# Notebook: a nanobody against an acyl carrier protein

One serine gives this site its character: it sits at the start of a helix, and in acyl carrier proteins it carries the phosphopantetheine arm that holds the growing chain. Around it lie greasy leucines and isoleucine, a rim of acidic residues, and a histidine on a neighboring helix. The target is the acyl carrier protein from Actinomycetes, and the binder is a nanobody, a single antibody domain that grips mainly through three loops, CDR1 to CDR3.

Structures and outcomes alike are computed; no experiment has tested them.

Target sequence: MTVRDELAALVSAASDGEVSRAEVLAADSLPDIGVTSLTILRLVDAVEDRYGLALDLDADATFLHTLDGLVEHVTARADQR

Starting nanobody: QVQLQESGGGLVQAGGSLRLSCAASGSSVSKAFTTWYRQAPGKQREWVATMLSGGFKMYASSVEGRFTLSRDNAKNTVYLQMNSLKPEDTAVYYCNLAVGRGEYWGQGTQVTVSS

Here is the predicted structure of the unmutated complex.
């Protein structure tokens, strides 16, 4: 399972299945397919737990609104340390 | 109990400005994601803007450059400054607070922009 597939599953799980993995994989923008602020809040926790990261929500956090941004953010930090 | 109260809506001419307030009690806005949504009659609720707990702000493309989020932690209030208003901005605006495992909604404030 790729990081992209894994993150799509985390988004879907954070939404309690209201947004499917397939919808996440196809979307350009997560808010546009109904990913809510609560889902994003839960996603932050899930990503931090899954990848052992601390996400900085003071800095540019636009990556949280796209699957591509999430993939890029996670892989950059996993590869570096 | 978390409660939200929106205020600042009203009737305004196109090109005008309004400042919406979302005052929270029972939880701190500095620990929450605060989001403004809007809903026009007969339309689905639309995302407008979100402030993350750390203060980072994101906007829908339809409002970017015209609307600005700000926060006053001492008053536990998030603001939406709406400039260069258009008739298309007419809607009920709702404040949403996501904190911990909970999501809380205000009752909405009407914004009407006349041409």
């Amino acid at each position: 399972m790729t990081v992209r597939d894994e993150l799509a599953a985390l988004v879907s799980a954070a939404s309690d299945g209201e947004v499917s993995r397939a919808e996440v994989l196809a979307a350009d923008s997560l808010p546009d397919i109904g990913v809510t602020s609560l889902t994003i809040l839960r996603l932050v926790d899930a990503v931090e737990d899954r990848y052992g990261l601390a996400l900085d929500l003071d800095a540019d956090a636009t990556f949280l609104h796209t699957l591509d941004g999430l993939v890029e953010h996670v892989t950059a930090r996993a590869d570096q340390r | 109990q978390v409660q939200l109260q929106e205020s600042g809506g009203g009737l305004v001419q196109a090109g005008g400005s309004l400042r919406l307030s979302c005052a929270a009690s029972g939880s701190s806005v500095s620990k929450a994601f605060t989001t403004w949504y809007r809903q026009a009659p007969g339309k689905q609720r639309e995302w407008v803007a979100t402030m993350l707990s750390g203060g980072f702000k994101m906007y829908a493309s339809s409002v970017e450059g015209r609307f600005t989020l700000s926060r006053d932690n001492a008053k536990n209030t998030v603001y939406l400054q709406m400039n260069s208003l258009k008739p298309e901005d007419t809607a009920v605006y709702y404040c949403n607070l996501a904190v911990g495992r909970g999501e809380y909604w205000g009752q909405g404030t009407q914004v009407t922009v006349s041409s």

Residues are numbered sequentially along each chain. The serine is the target's S37. In the starting design, binder F33 (CDR1) lies against target I40, L41 and L57, while binder T35 hydrogen-bonds to S37. Binder W47, from the framework, covers target P31 and H65. In CDR2, L52, F56 and M58 reach the stretch from L57 to H65; in CDR3, A98 sits over S37 and L38, and E103 also meets L38.

Each mutant below is compared with the working design, the best found so far.

## 1. V99T/G100R

These neighboring CDR3 mutations give a mutant that is predicted to bind more tightly, and it becomes the working design. Before, binder V99 and G100 only graze target L41. Afterwards T99 still makes light contact, with L38 and L41, while R100 lies along L41 and forms a salt bridge with D45. A positive charge beside an acidic residue is a plausible source of the gain, but the two mutations are not separated here.

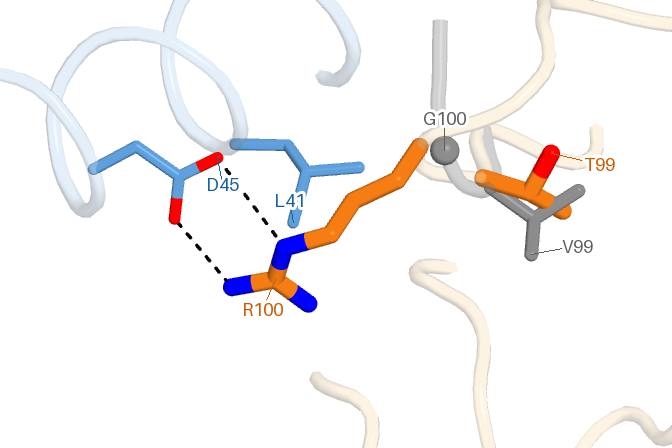
Close-up of G100R and V99T with target residues L41 and D45; the old side chains are gray, the new ones orange and the target's residues blue. Dashes in these pictures mark polar contacts in a single prediction; some don't hold up in repeat predictions, and the text doesn't count them.

## 2. F33Y

This mutation in CDR1 adds one hydroxyl to a phenylalanine, and predicted affinity decreases sharply. The working design stays. Binder F33 nestles among target S37, I40, L41 and L57; for Y33, no reliable position is predicted. The ring is nearly unchanged, so the likely problem is a polar group brought into a mostly greasy pocket.

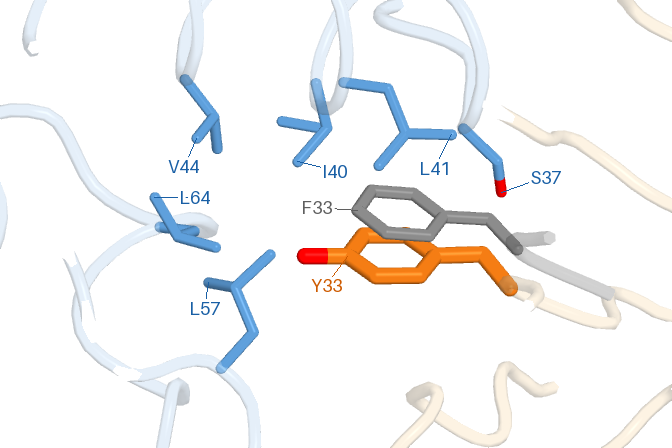
Close-up of F33Y with target residues S37, I40, L41, V44, L57 and L64.

## 3. F56R/A98N

One mutation falls in CDR2 and the other in CDR3. The mutant underperforms by a wide margin in silico, so the working design is kept. Binder F56 covers target A59, D60, A61 and T62, and binder A98 sits on S37 and L38. Neither replacement is placed with confidence. Both exchange an apolar side chain for a polar one, which may be the cost, but the pair cannot show which mutation matters more.

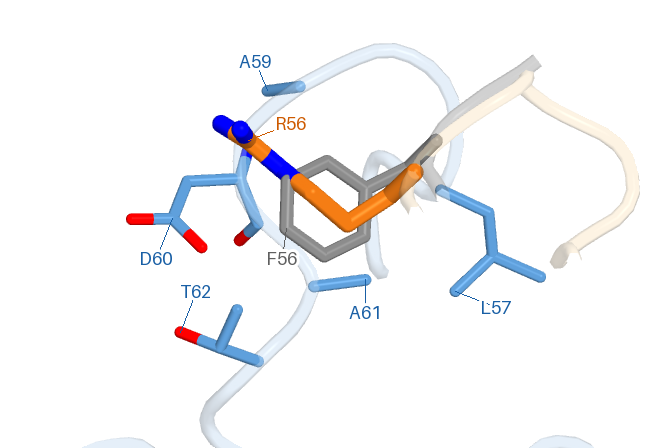
Close-up of F56R with target residues L57, A59, D60, A61 and T62.

## 4. A98V

Here the CDR3 alanine is changed alone, to a slightly larger apolar residue. The mutant is predicted to bind much more weakly, and the working design is unchanged. A98 rests on target S37 and L38, whereas V98 has no dependable predicted position. Since valine is also apolar, polarity cannot be the explanation; its extra bulk probably is, suggesting there is little spare room beside S37.

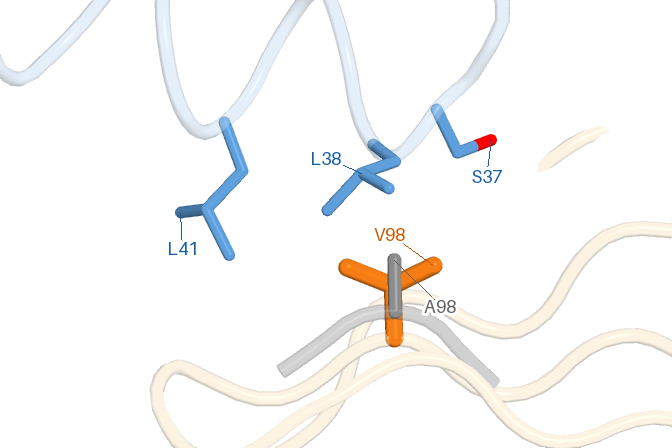
Close-up of A98V with target residues S37, L38 and L41.

## 5. L52F

This CDR2 mutation swaps a leucine for a phenylalanine. Predicted affinity increases by a large step, and the mutant becomes the working design. Binder L52 touches target L57, A61 and L64 only lightly; F52 lies firmly against A61, T62 and H65. The contacts around it shift too: binder F33 gains L64 but loses I40, W47 gains D32, T50 gains H65, and F56 gives up A61 and T62. The larger, aromatic side chain probably fills this surface better than leucine did.

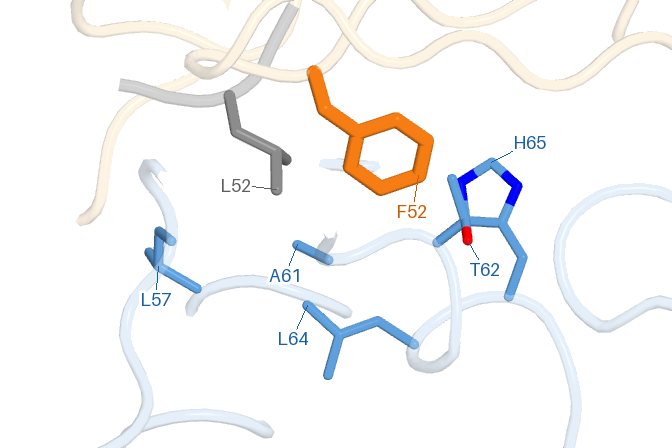
Close-up of L52F with target residues L57, A61, T62, L64 and H65.

## 6. G54D

The mutation gives a CDR2 glycine an acidic side chain. It is expected to hurt badly, and the working design stands. Binder G54 lightly touches target L57 and D58, while D54 cannot be placed with confidence. A negative charge arriving next to the target's own aspartate would be repelled, which is a reasonable guess at the cause.

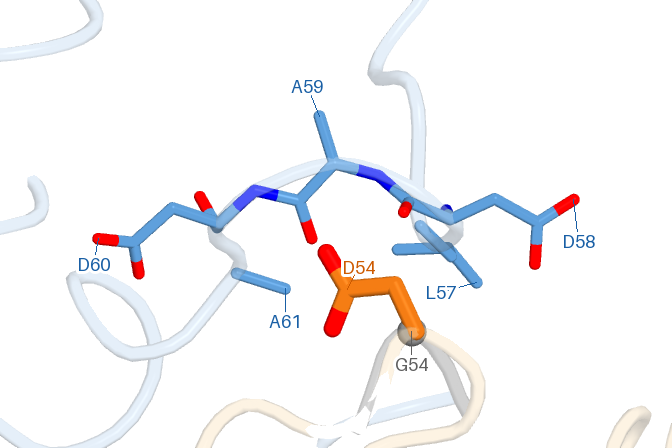
Close-up of G54D, laid onto the earlier design's pose, with target residues L57, D58, A59, D60 and A61.

## 7. M58D

A CDR2 methionine becomes an aspartate. The mutant outperforms the working design in silico and replaces it. Binder M58 lies against target T62 and H65; binder D58 instead hydrogen-bonds to H65. Two contacts disappear elsewhere: binder S53 no longer hydrogen-bonds to the target's D58, and binder R100 loses a salt bridge with E48. The polar, acidic side chain seems to suit the histidine better than the greasy one did, by enough to outweigh those losses.

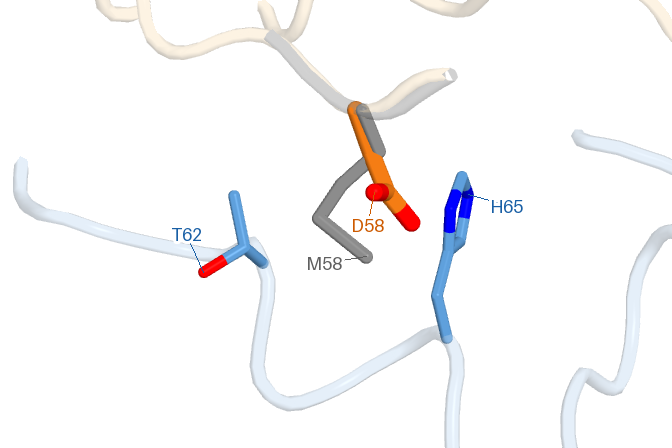
Close-up of M58D with target residues T62 and H65.

## 8. F33P/F56T

Two phenylalanines are replaced, one in CDR1 and one in CDR2. The mutant is predicted to bind far more weakly, so the working design remains. Binder F33 has been touching target S37, L41, L57 and L64; P33 holds no lasting contact with the target. T56 keeps D60 but loses A59. A hydrogen bond from binder S53 to target D58 appears without rescuing the mutant. The loss of aromatic surface is the likely cause, though the share owed to each position is unknown.

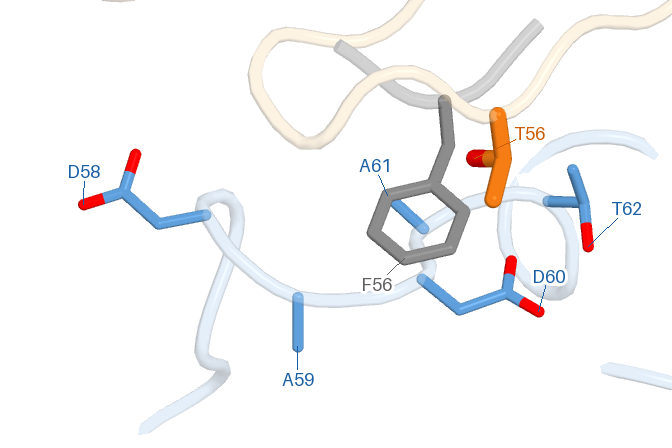
Close-up of F56T with target residues D58, A59, D60, A61 and T62.

## 9. S53N/K57R

Both mutations are in CDR2, and both are modest changes. Predicted affinity is about the same, and the working design is retained. Binder S53 hydrogen-bonds to the backbone of target L57; N53 lies against L57 instead. Binder K57 and its replacement R57 both just brush T62. The salt bridge between binder R100 and target E48 returns, with no visible benefit. One kind of contact with L57 seems to stand in for the other.

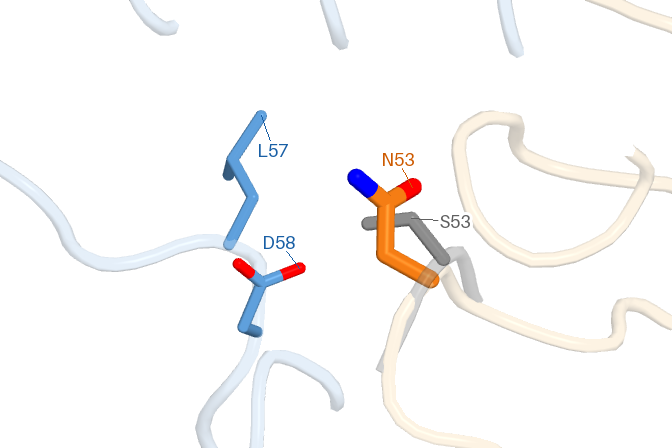
Close-up of S53N with target residues L57 and D58.

## 10. F33I/R100L

This mutant pairs a CDR1 mutation with one in CDR3. It underperforms the working design in silico, clearly but not drastically, and is set aside. I33 still meets target S37 and L41 but loses L57 and L64. L100 only skims L41, and the salt bridge between binder R100 and target D45 is gone. Isoleucine is greasy but smaller than phenylalanine and not aromatic, so it may cover the pocket less fully; the lost charge could also contribute.

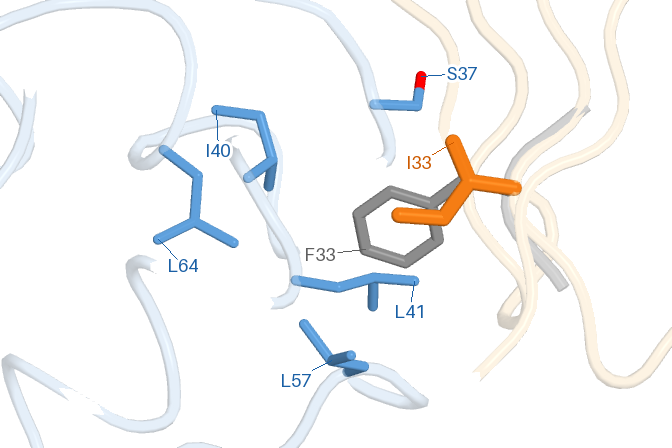
Close-up of F33I with target residues S37, I40, L41, L57 and L64.

## 11. F56Y/D58Y

Two CDR2 positions become tyrosine. Predicted affinity decreases greatly, leaving the working design in place. Y56 keeps the contacts of F56 with target A59 and D60. Y58 lies against H65, but the hydrogen bond from binder D58 is lost. Nearby, binder F33 loses L64 and W47 loses H65. A bulky ring at position 58 may be crowding its neighbors, although F56Y is not ruled out as a contributor.

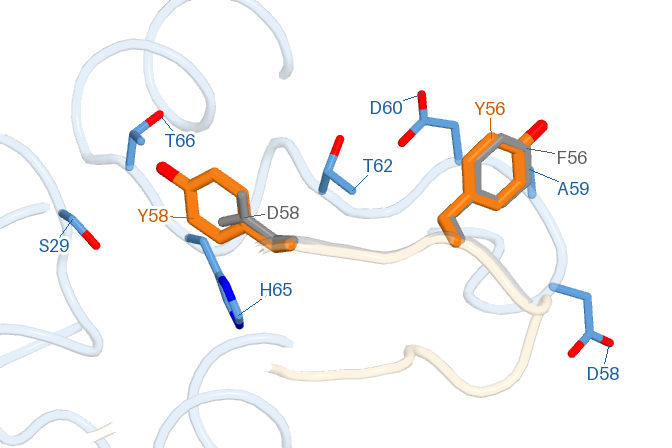
Close-up of F56Y and D58Y with target residues S29, D58, A59, D60, T62, H65 and T66.

## 12. K57Y/A98Y

One tyrosine enters CDR2 and another CDR3. The mutant is expected to bind far more weakly, and the working design carries on. Y57 grazes target T62 just as K57 did. Y98 touches S37 and gains L41, yet binder F33 loses both of those residues and picks up A61, while binder T35 loses its hydrogen bond to S37. The large ring at 98 has probably displaced its neighbors, in line with the poor result for valine there.

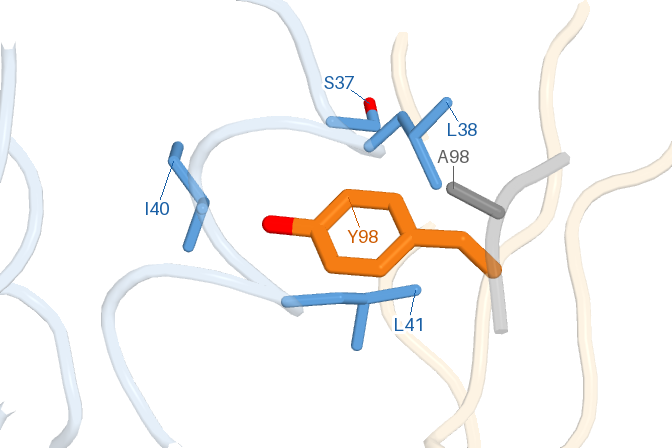
Close-up of A98Y with target residues S37, L38, I40 and L41.

## 13. T99A

A CDR3 threonine is trimmed to alanine. The prediction barely moves, and the working design is kept. T99 and A99 alike make only light contact with target L38 and L41, so little was at stake. Binder R100 again gains a salt bridge with E48, and again no improvement follows.

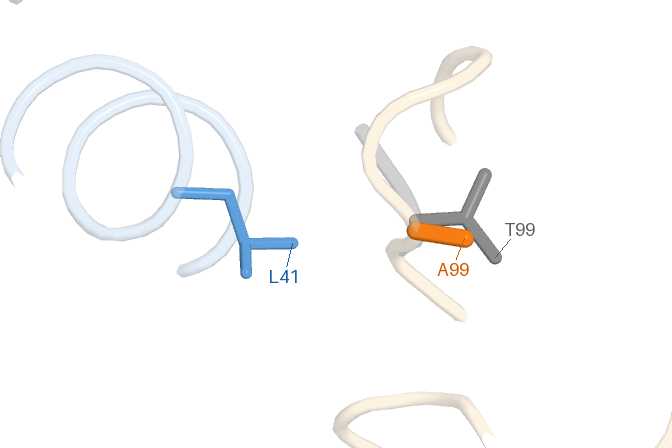
Close-up of T99A with target residue L41.

## 14. F33S/T50Y

The mutations sit in CDR1 and CDR2. This mutant is predicted to bind far more weakly, and the working design holds. Binder F33 covers target S37, L41, L57 and L64, and binder T50 lies against H65; neither S33 nor Y50 has a trustworthy predicted position. Serine is small and polar, a poor substitute for a greasy ring, but the added bulk of Y50 may hurt as well.

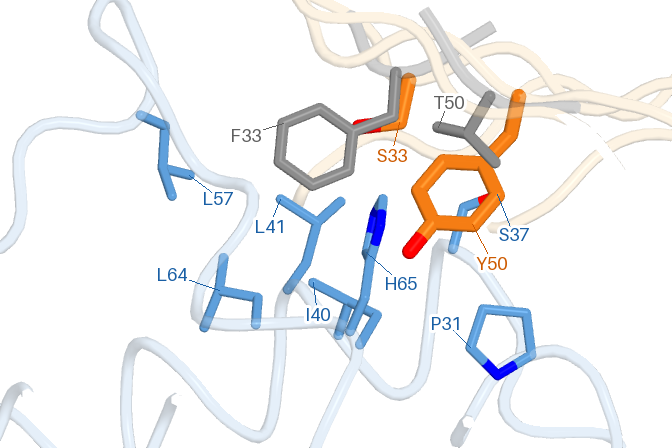
Close-up of F33S and T50Y with target residues P31, S37, I40, L41, L57, L64 and H65.

## 15. R100Y

The CDR3 arginine is replaced alone, by tyrosine. The mutant performs on a par with the working design in silico, which therefore stays. Y100 keeps the contact with target L41 but loses the salt bridge with D45. The aromatic ring may make up for the missing charge; either way, the salt bridge does not look essential.

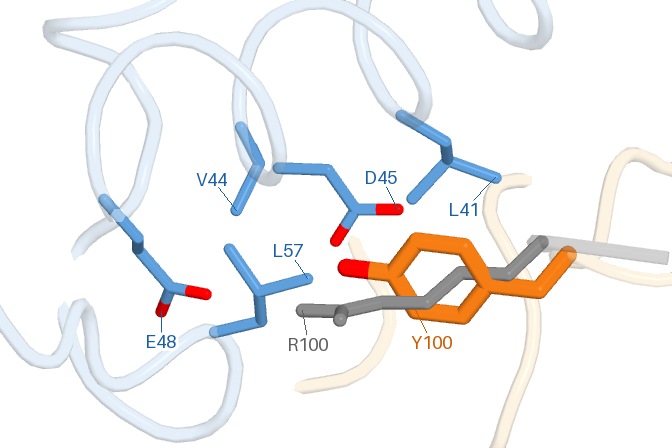
Close-up of R100Y with target residues L41, V44, D45, E48 and L57.

## 16. S53G/T99R

A CDR2 serine loses its side chain, and a CDR3 threonine becomes arginine. No real change in affinity is predicted, and the working design is retained. G53 merely touches target L57, without the hydrogen bond S53 makes to its backbone. R99 grazes L38 and L41 as T99 did, and binder R100 regains E48. Both positions appear tolerant, though a small loss at one could be hidden by a small gain at the other.

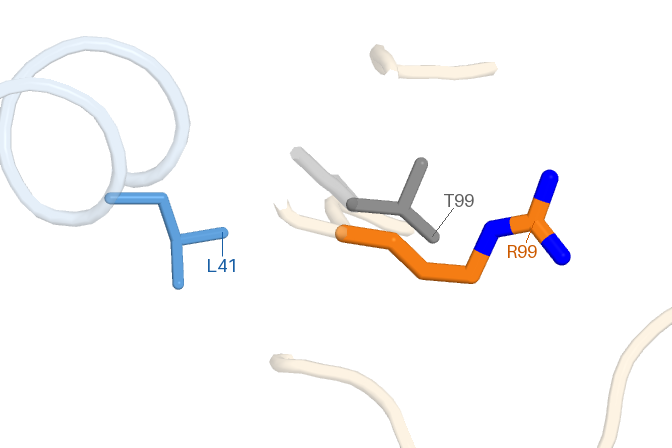
Close-up of T99R with target residue L41.

## 17. F52K/R100H

This mutant changes the CDR2 phenylalanine and the CDR3 arginine. It is predicted to bind far more weakly, so the working design survives. Binder F52 lies against target A61, T62 and H65, and R100 holds L41 and D45; neither replacement is confidently placed. Exchanging an aromatic ring for a charged chain at 52 is a likely cause, but R100H could share the blame.

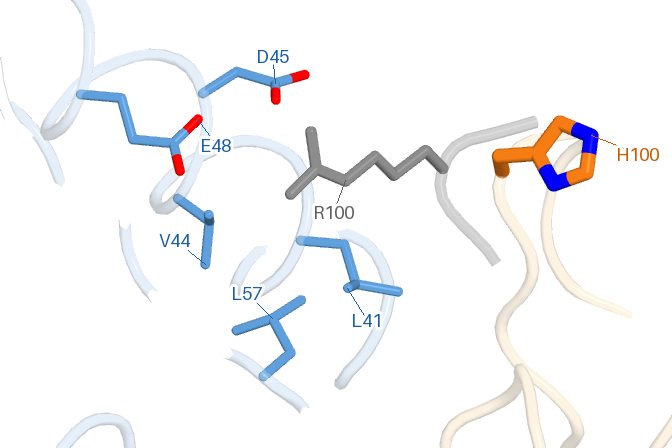
Close-up of R100H, laid onto the earlier design's pose, with target residues L41, V44, D45, E48 and L57.

## 18. G54Q/F56W

Both mutations enlarge side chains in CDR2. The mutant is expected to bind more weakly, by a plain margin, and the working design is unchanged. Q54 gains a hydrogen bond to target D58, and W56 keeps A59 and D60. The one listed loss is binder F33's contact with L57. The contacts do not fully explain the result.

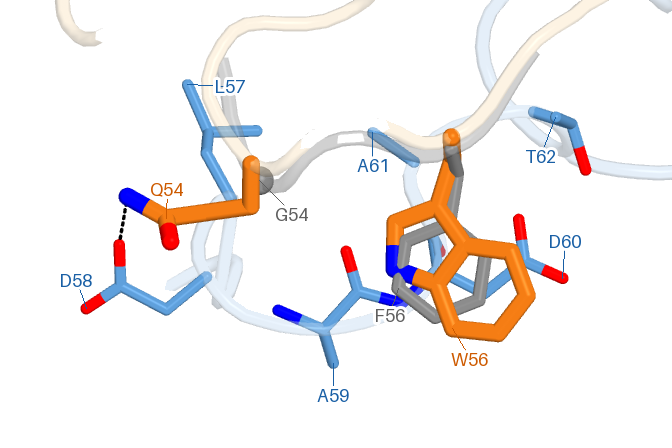
Close-up of F56W and G54Q with target residues L57, D58, A59, D60, A61 and T62.

## The final design

The overall best is the starting nanobody carrying L52F, M58D, V99T and G100R. It is predicted to bind far more tightly than the start, and its interface is predicted with confidence.

Final nanobody: QVQLQESGGGLVQAGGSLRLSCAASGSSVSKAFTTWYRQAPGKQREWVATMFSGGFKDYASSVEGRFTLSRDNAKNTVYLQMNSLKPEDTAVYYCNLATRRGEYWGQGTQVTVSS

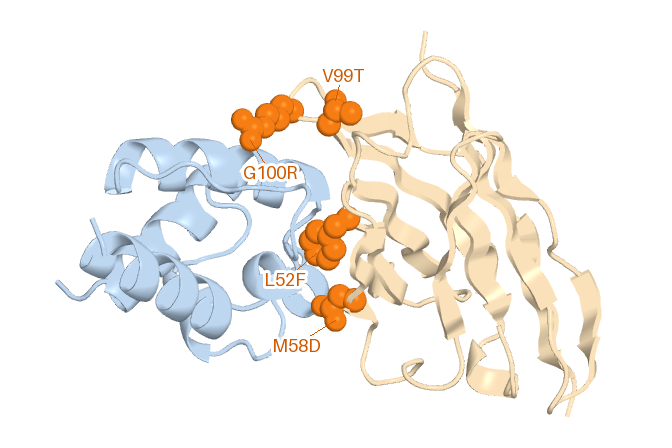
The whole final complex, with the target pale blue, the binder pale orange and the side chains that differ from the start shown as orange spheres.

## What this target wants from a binder

The predictions favor a greasy, aromatic core with a few well-placed polar contacts. Phenylalanine at binder position 33 is central, covering target S37, L41, L57 and L64. Tyrosine there fails on its own, and proline, isoleucine and serine all appear in losing pairs. Phenylalanine at 52 suits target A61, T62 and H65 much better than leucine. Phenylalanine at 56 is also worth keeping, with more doubt, since every replacement was tried alongside another mutation.

Close to S37, the predictions favor a small residue at 98: even valine is costly. Aspartate at 58 pairs well with H65, and the greasier methionine does less well. Glycine at 54 is best left alone; an acidic side chain beside target D58 looks especially harmful.

Position 100 can be arginine or tyrosine, so contact with L41 may matter as much as the charge pairing with D45. Extra reach to E48 brings no visible gain. Positions 53 and 99 tolerate change and are reasonable places to adjust other properties. Above all, the predictions advise against polar groups in the pocket around F33 and added bulk beside S37.